User: The target is small ribosomal subunit protein uS8 from Mycolicibacterium smegmatis.

Target sequence: TMTDPIADFLTRLRNANSAYHDEVTLPHSKLKANIAEILKREGYISDYRTEDARVGKSLVVQLKYGPSRERSIAGLRRVSKPGLRVYAKSTNLPRVLGGLGVAIISTSSGLLTDRQAARQGVGGEVLAYVW

Starting minibinder: GLREFMEFLYRIGKEFEQLLEAGDKESLEIMEEQLEFLDKNQLEKLLRKFGVEDEEDKRKAKKAFRRFMRYYKRRLREAKRRQ

Backbone model:
């Protein structure tokens, strides 16, 4: 379960989204919370929060659907994985659907979208695509 | 306008060419899901997003989008057969 916690997080989001669940709860980490912040700011989820759990903390993500039940997250894919890391230079950051989606980039300045990373002139590890 | 819409399709095409070049299972699955996304009522949203209002320009954009989708769906099918 801990071989790739980000892949686990993204899979849980994808499954909950497909099932039209209102929320998904999973073990908290700073990295997961930072991913959730990008998803919220980019409009893919409605909110997230941290709650105390019996052991440690939980991250609760509130999923977002439109009035006709259209999913705000259409797709969500892990890119860089343990054992096969994917990096991009600031001059060649990936685009997702010409800009309709985002790439989440782990940089020395923290997690950024592809547009934020390009604006700051930094590259990094490509964690995921969201569209 | 129409020019910006066509440039947008070109950019997505370049992304799809990179996924086809990589050719591994994960890349092809990404392309498949993204093509499915585009196929679901995205054209009208895109016409509004890019301000394609003239009826002739709308016709050109719709024709270009249809050709784009047909071409890349075919490319994806061919790439999956090599898997």
């Amino acid at each position: 379960t801990m071989t790739d916690p980000i892949a686990d997080f993204l899979t849980r989001l994808r499954n909950a989204n497909s099932a039209y669940h209102d929320e998904v709860t999973l073990p908290h980490s700073k990295l997961k919370a930072n991913i959730a912040e990008i998803l919220k700011r980019e409009g893919y989820i409605s909110d997230y929060r941290t709650e105390d759990a019996r052991v440690g903390k939980s991250l609760v993500v509130q999923l977002k659907y439109g009035p006709s039940r259209e999913r705000s997250i259409a797709g969500l894919r892990r890119v860089s994985k343990p054992g096969l890391r994917v990096y991009a230079k600031s001059t060649n950051l990936p685009r997702v659907l010409g800009g309709l989606g985002v790439a989440i980039i782990s940089t020395s300045s923290g997690l950024l979208t592809d547009r934020q990373a390009a604006r700051q002139g930094v590259g990094g590890e490509v964690l995921a695509y969201v569209w | 306008g129409l020019r910006e819409f066509m440039e947008f399709l070109y950019r997505i095409g370049k992304e799809f060419e990179q996924l086809l070049e990589a050719g591994d299972k994960e890349s092809l699955e990404i392309m498949e899901e993204q093509l499915e996304f585009l196929d679901k009522n995205q054209l009208e949203k895109l016409l509004r997003k890019f301000g394609v209002e003239d009826e002739e320009d709308k016709r050109k954009a719709k024709k270009a989008f249809r050709r784009f989708m047909r071409y890349y769906k075919r490319r994806l099918r061919e790439a999956k057969r090599r898997q």

Expert: All structures and binding effects discussed here are computed predictions, not measurements.

User: What does I12F do to the starting binder?

Expert: The modelled interface deteriorates sharply. Phenylalanine in helix 1 rests on target L97, as isoleucine does, but binder L38 loses contact with L97, and binder L46 with target L100. The larger ring may disturb the neighboring packing.

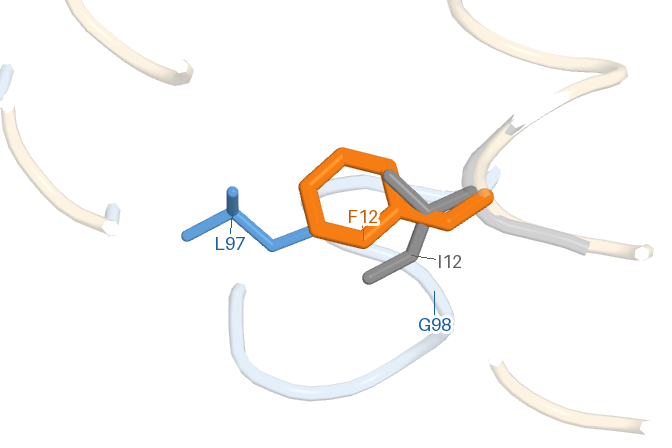
I12F beside target L97 and G98, with the old side chain gray, the new one orange and target residues blue. The close-ups each come from a single predicted structure, whose polar contacts are dashed; the discussion ignores those that don't recur across predictions.

User: And a smaller residue there, I12S?

Expert: This design is expected to be a weaker binder than the start. Serine gives up the packing on target L97 and hydrogen-bonds to the backbone of target G98, which apparently does not repay the lost hydrophobic contact.

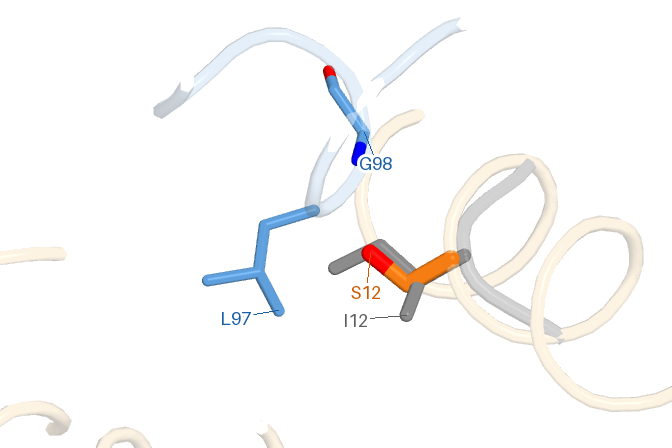
I12S with target L97 and G98.

User: What about E15V with E29D?

Expert: A much weaker binder is expected. Binder E15 lies along target R95, V96 and L97 and hydrogen-bonds to that loop's backbone, whereas valine only grazes the loop. In helix 2, D29 loses the salt bridge to target R77. Both replacements may be too short, though their effects cannot be separated.

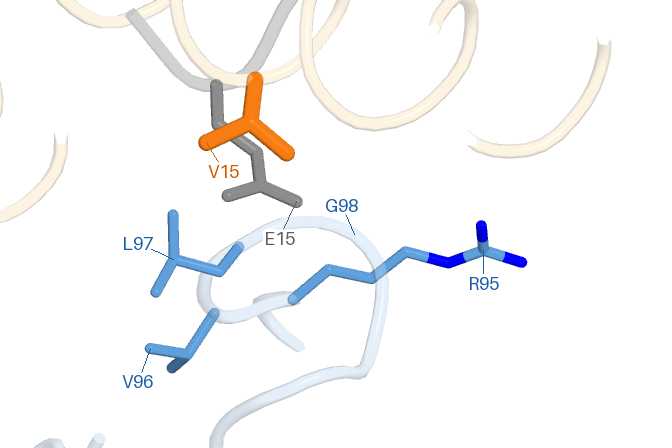
E15V with target R95, V96, L97 and G98.

User: How does I30Y fare?

Expert: The modelled interface deteriorates. Tyrosine keeps isoleucine's contacts with target R77 and Y129 and adds W131, but binder E29 loses its salt bridge to R77, and binder E15 leaves target V96. The ring seems to fit at its neighbors' expense.

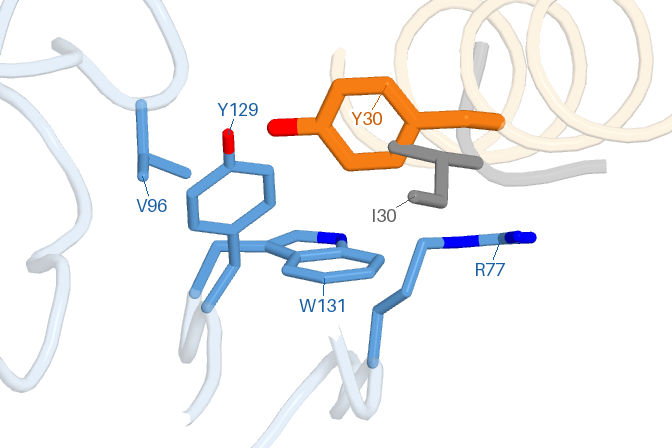
I30Y among target R77, V96, Y129 and W131.

User: What happens with K49I, in helix 3?

Expert: It is expected to be a weaker binder. Lysine lies against target L100, while isoleucine finds no lasting contact. Reach may matter more here than hydrophobicity.

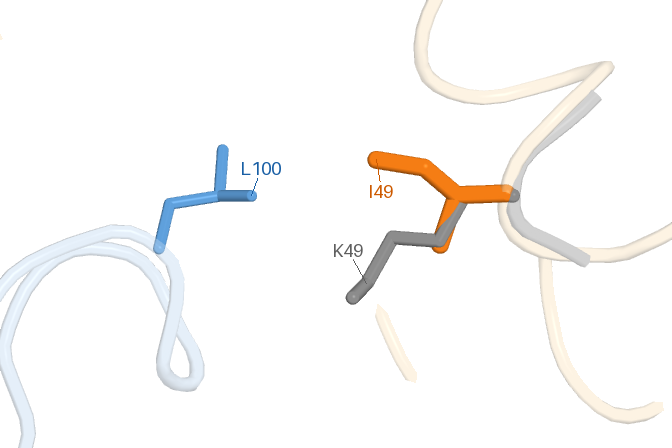
K49I and target L100.

User: Suppose F8E, E15L, E29A and Q34M come together?

Expert: The modelled interface deteriorates greatly. The binder shifts on the target, and E8 trades phenylalanine's contact with target L100 for a salt bridge to R95 and a hydrogen bond to the G98 backbone. Binder L15 loses glutamate's hold on that loop, A29 cannot pair with target R77, and binder E26 and E33 also lose their salt bridges. Binder M34 keeps glutamine's contacts. No single mutation can be blamed.

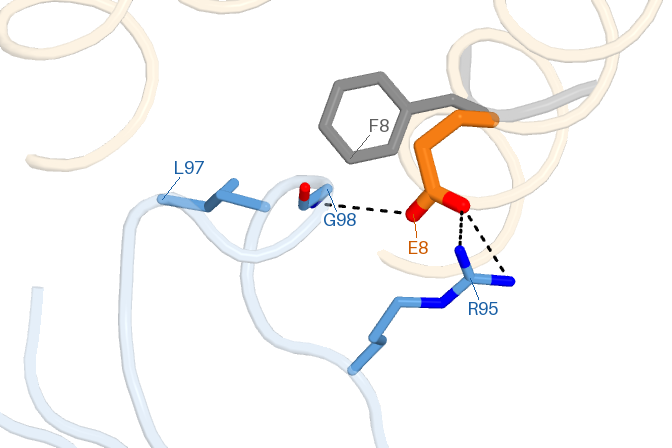
F8E with target R95, L97 and G98, the old binder laid onto the new pose.

User: And I12H with K49E?

Expert: This pair is expected to make a much weaker binder. H12 still touches target L97, and E49 exchanges target L100 for salt bridges to R95 and R115. However, the binder moves, separating its F8 from target L100 and its E15 from target R95 and V96. The new charge pairs apparently fail to compensate.

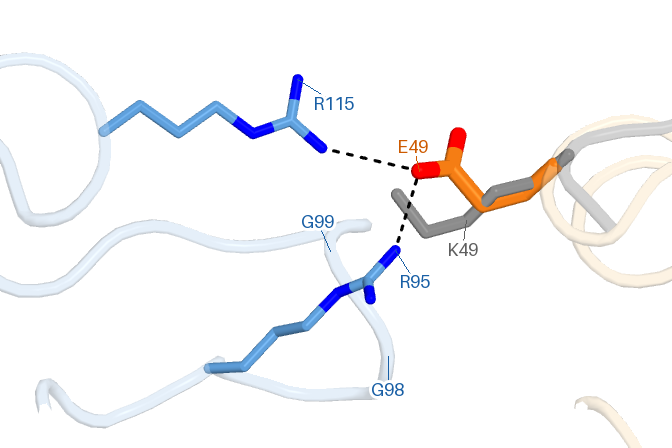
K49E with target R95, G98, G99 and R115, the old binder superimposed on the new pose.

User: What do E26D and Q34M do?

Expert: The modelled interface improves, and this design replaces the start as the current lead. D26 keeps the salt bridge to target K81 and adds one to R77. M34 sits against target L97 and W131 as glutamine does, but its nonpolar chain plausibly suits them better. Either helix 2 mutation, or both, could be responsible.

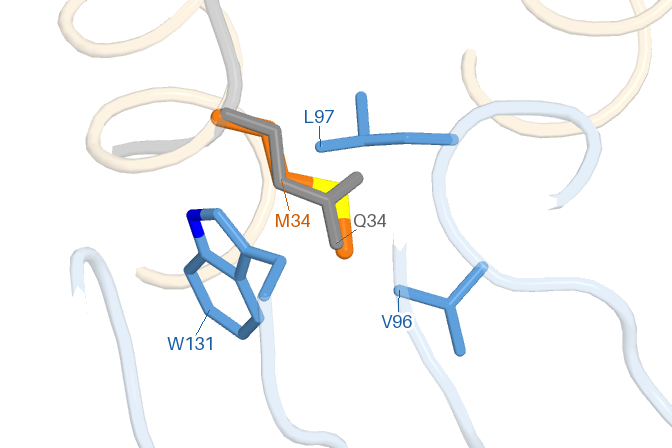
Q34M beside target V96, L97 and W131.

User: From there, what about I12Y and M34W?

Expert: The result is expected to be a far weaker binder. W34 extends to target V96 and Y129, and Y12 hydrogen-bonds to the backbone of target L97. Meanwhile, binder E15 loses its own bond to L97 and its packing on V96 and L97. The large rings may crowd it out.

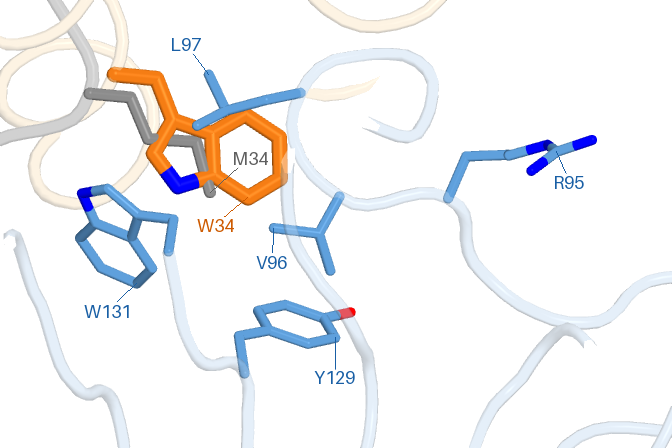
M34W with target R95, V96, L97, Y129 and W131.

User: What is the effect of E33L?

Expert: Predicted binding is essentially unchanged, so the current lead stays. Leucine keeps the contact with target W131 and rests against R77 in place of the salt bridge, while binder D26 also loses its bridge to R77. Nonpolar packing may roughly substitute for charge here.

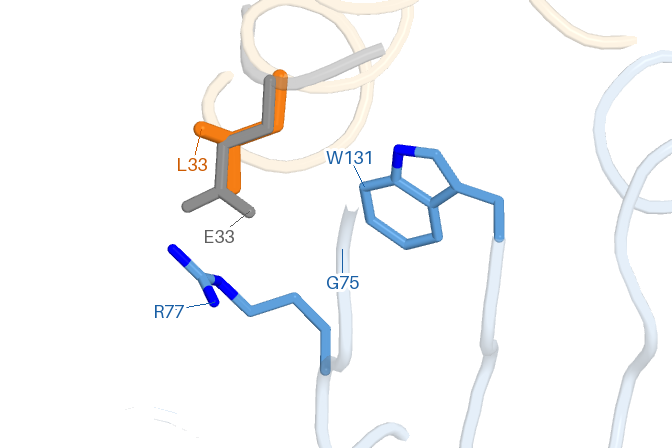
E33L near target G75, R77 and W131.

User: How about F8E, E15L, L38F and K49R?

Expert: Here the modelled interface deteriorates severely. E8 loses target L100, and L15 leaves the target's R95 to G98 loop for Y129. F38 retains the contact with target L97, while R49 moves from target L100 to G99, near the like charge of R115. A looser hold on the loop and repulsion could both contribute.

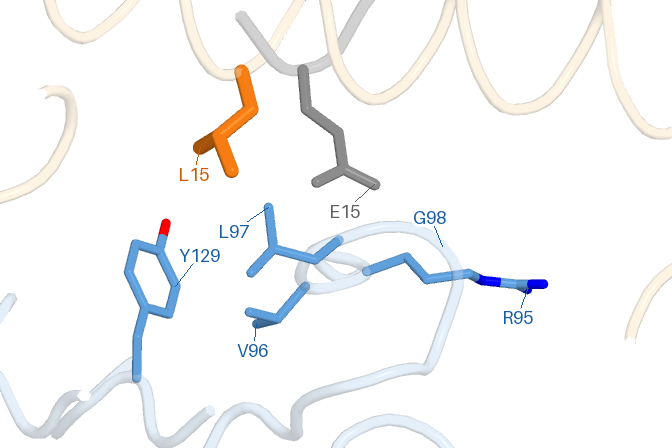
E15L with target R95, V96, L97, G98 and Y129.

User: And F8L, E15Q, M34Q and L46I?

Expert: A weaker binder is expected. L8, Q34 and I46 keep their predecessors' target partners, and Q15 hydrogen-bonds to the backbone of target R95, L97 and G98 but stops packing on L97. Binder E33 also loses target W131. Returning position 34 to a polar residue may cost something, but this design does not isolate it.

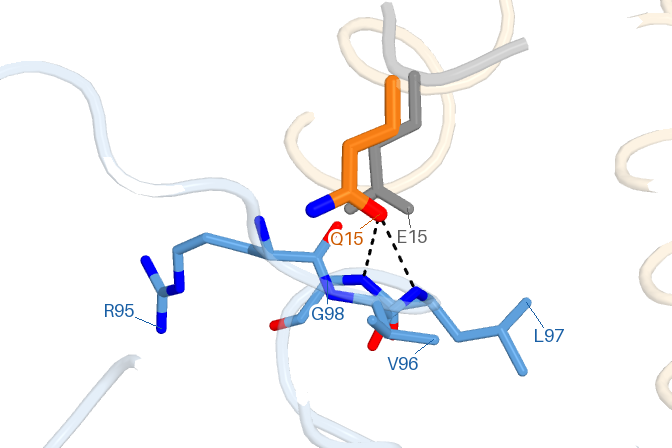
E15Q beside target R95, V96, L97 and G98.

User: What does E15F do alone?

Expert: It is expected to be a stronger binder and becomes the current lead. Phenylalanine gives up the backbone hydrogen bonds but keeps the packing on target R95, V96 and L97 and reaches Y129. Binder F16 now meets target L97, and binder M34 meets Y129, although binder D26 loses its bridge to target R77 and binder K49 leaves target L100. The ring probably succeeds by spanning loop and strand, which neither valine nor leucine does in the earlier combinations.

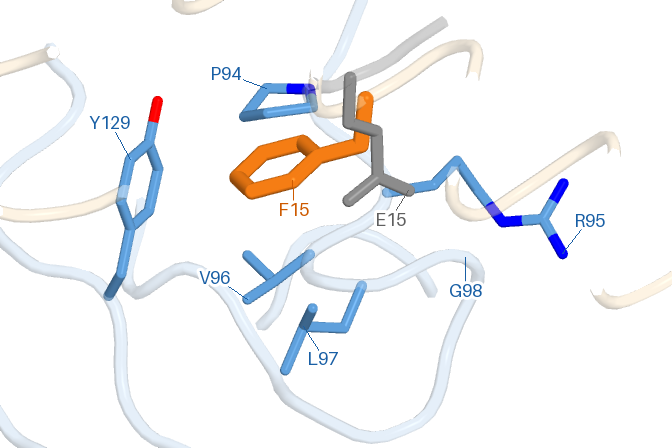
E15F with target P94 through G98 and Y129.

User: And F8L by itself?

Expert: The modelled interface holds about level, and the mutation is not carried forward. Leucine covers target G98 and L100 as phenylalanine does, suggesting that no ring is needed. Elsewhere, binder R11 gains target G98, while binder F15 and L38 lose target L97.

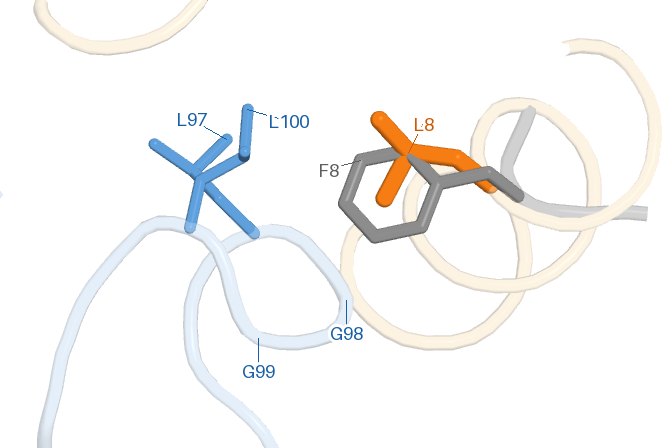
F8L beside target L97, G98, G99 and L100.

User: What about I12F, F15Y, E29W and I30Y?

Expert: This design is expected to be a much weaker binder. It cannot be placed reliably on the target, so contacts offer no explanation. All the mutations add bulk, and I12F and I30Y are each unfavorable in the starting binder, so crowding is plausible.

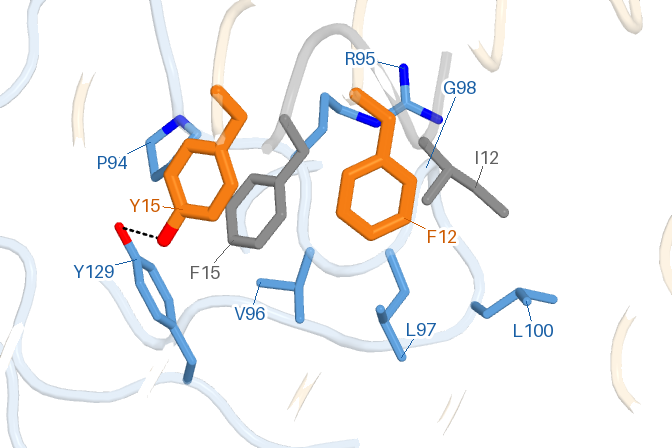
F15Y and I12F with target P94 through G98, L100 and Y129.

User: How do F8L, R11A, F37W and K63R fare?

Expert: The modelled interface improves slightly, making this the current lead. W37 keeps phenylalanine's contacts with target A74, L97 and W131 and extends to L100. A11 removes a positive charge near target R95 and settles against G98, which binder L8 no longer covers. Binder R63, in helix 4, has no stable target contact. Broader packing and less repulsion are both reasonable explanations, but neither is isolated.

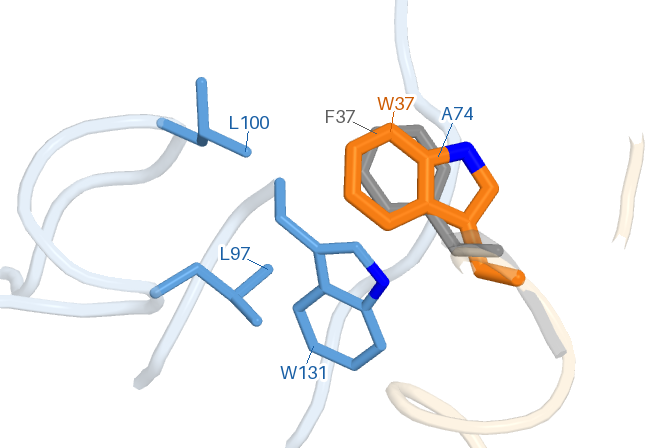
F37W among target A74, L97, L100 and W131.

User: What happens with L19A, M34F, N41G and L76V?

Expert: A far weaker binder is expected. F34 adds target V96 to methionine's contacts, but binder F15 loses target L97, and A19 gives up a faint touch on target Y129. Binder positions 41 and 76 have no lasting target contact before or after. Crowding at 34 or a less stable binder fold might be responsible; the contacts alone do not explain so large a drop.

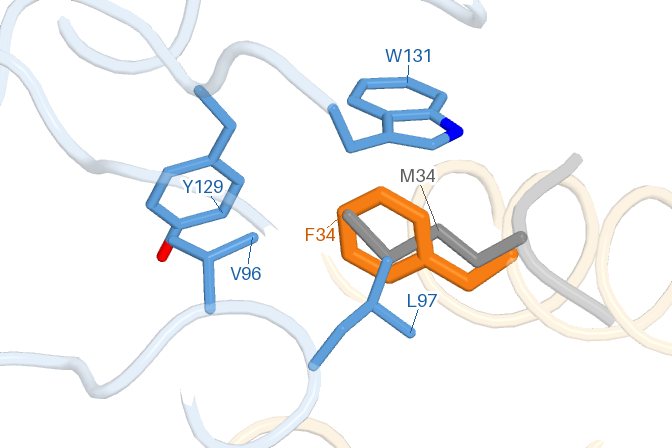
M34F with target V96, L97, Y129 and W131.

User: And F16L, Q18Y, L38F and L46V?

Expert: The modelled interface deteriorates. The smaller L16 and V46 lose target L97 and L100, respectively. Y18 trades a hydrogen bond to target N92 for packing on P94, and F38 only brushes target L100. Thinner coverage of the target's leucines is a plausible cause.

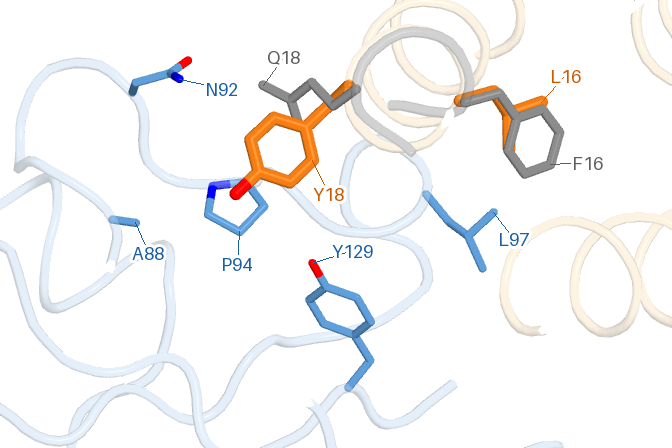
Q18Y and F16L with target A88, N92, P94, L97 and Y129.

User: Which design is best overall?

Expert: The current lead, carrying F8L, R11A, E15F, E26D, Q34M, F37W and K63R, is expected to be a much stronger binder than the start.

Its sequence: GLREFMELLYAIGKFFEQLLEAGDKDSLEIMEEMLEWLDKNQLEKLLRKFGVEDEEDKRKAKRAFRRFMRYYKRRLREAKRRQ

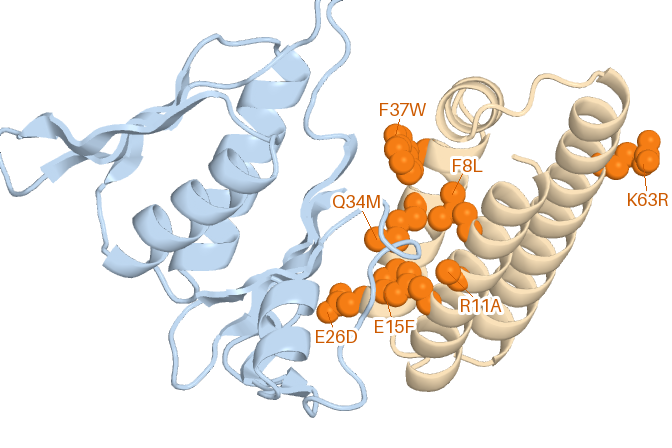
The final complex, with the target pale blue, the binder pale orange and side chains that differ from the start as orange spheres.

User: What does this target want from a binder?

Expert: The predictions favor closely fitted nonpolar coverage of target L97, L100, Y129 and W131. On the binder, the clearest gain is F15, which spans the target's R95 to L97 loop and Y129. Binder M34 and W37 extend that surface, though each arrives with other mutations, and I12, F16, I30 and L46 complete it, along with leucine or phenylalanine at 8.

At the rim, the favored designs place acidic residues at binder 26 and 29, facing target K81 and R77, while 33 accepts glutamate or leucine. The best also has a small, neutral residue at 11 and a hydrogen bond from binder Q18 to target N92.

The predictions disfavor rings or serine at binder 12, tyrosine at 30 and isoleucine at 49, as well as the combinations with an aromatic at 34, glutamate at 8, or valine or leucine at 15. A new contact often fails to help when neighboring residues lose their hold on the target.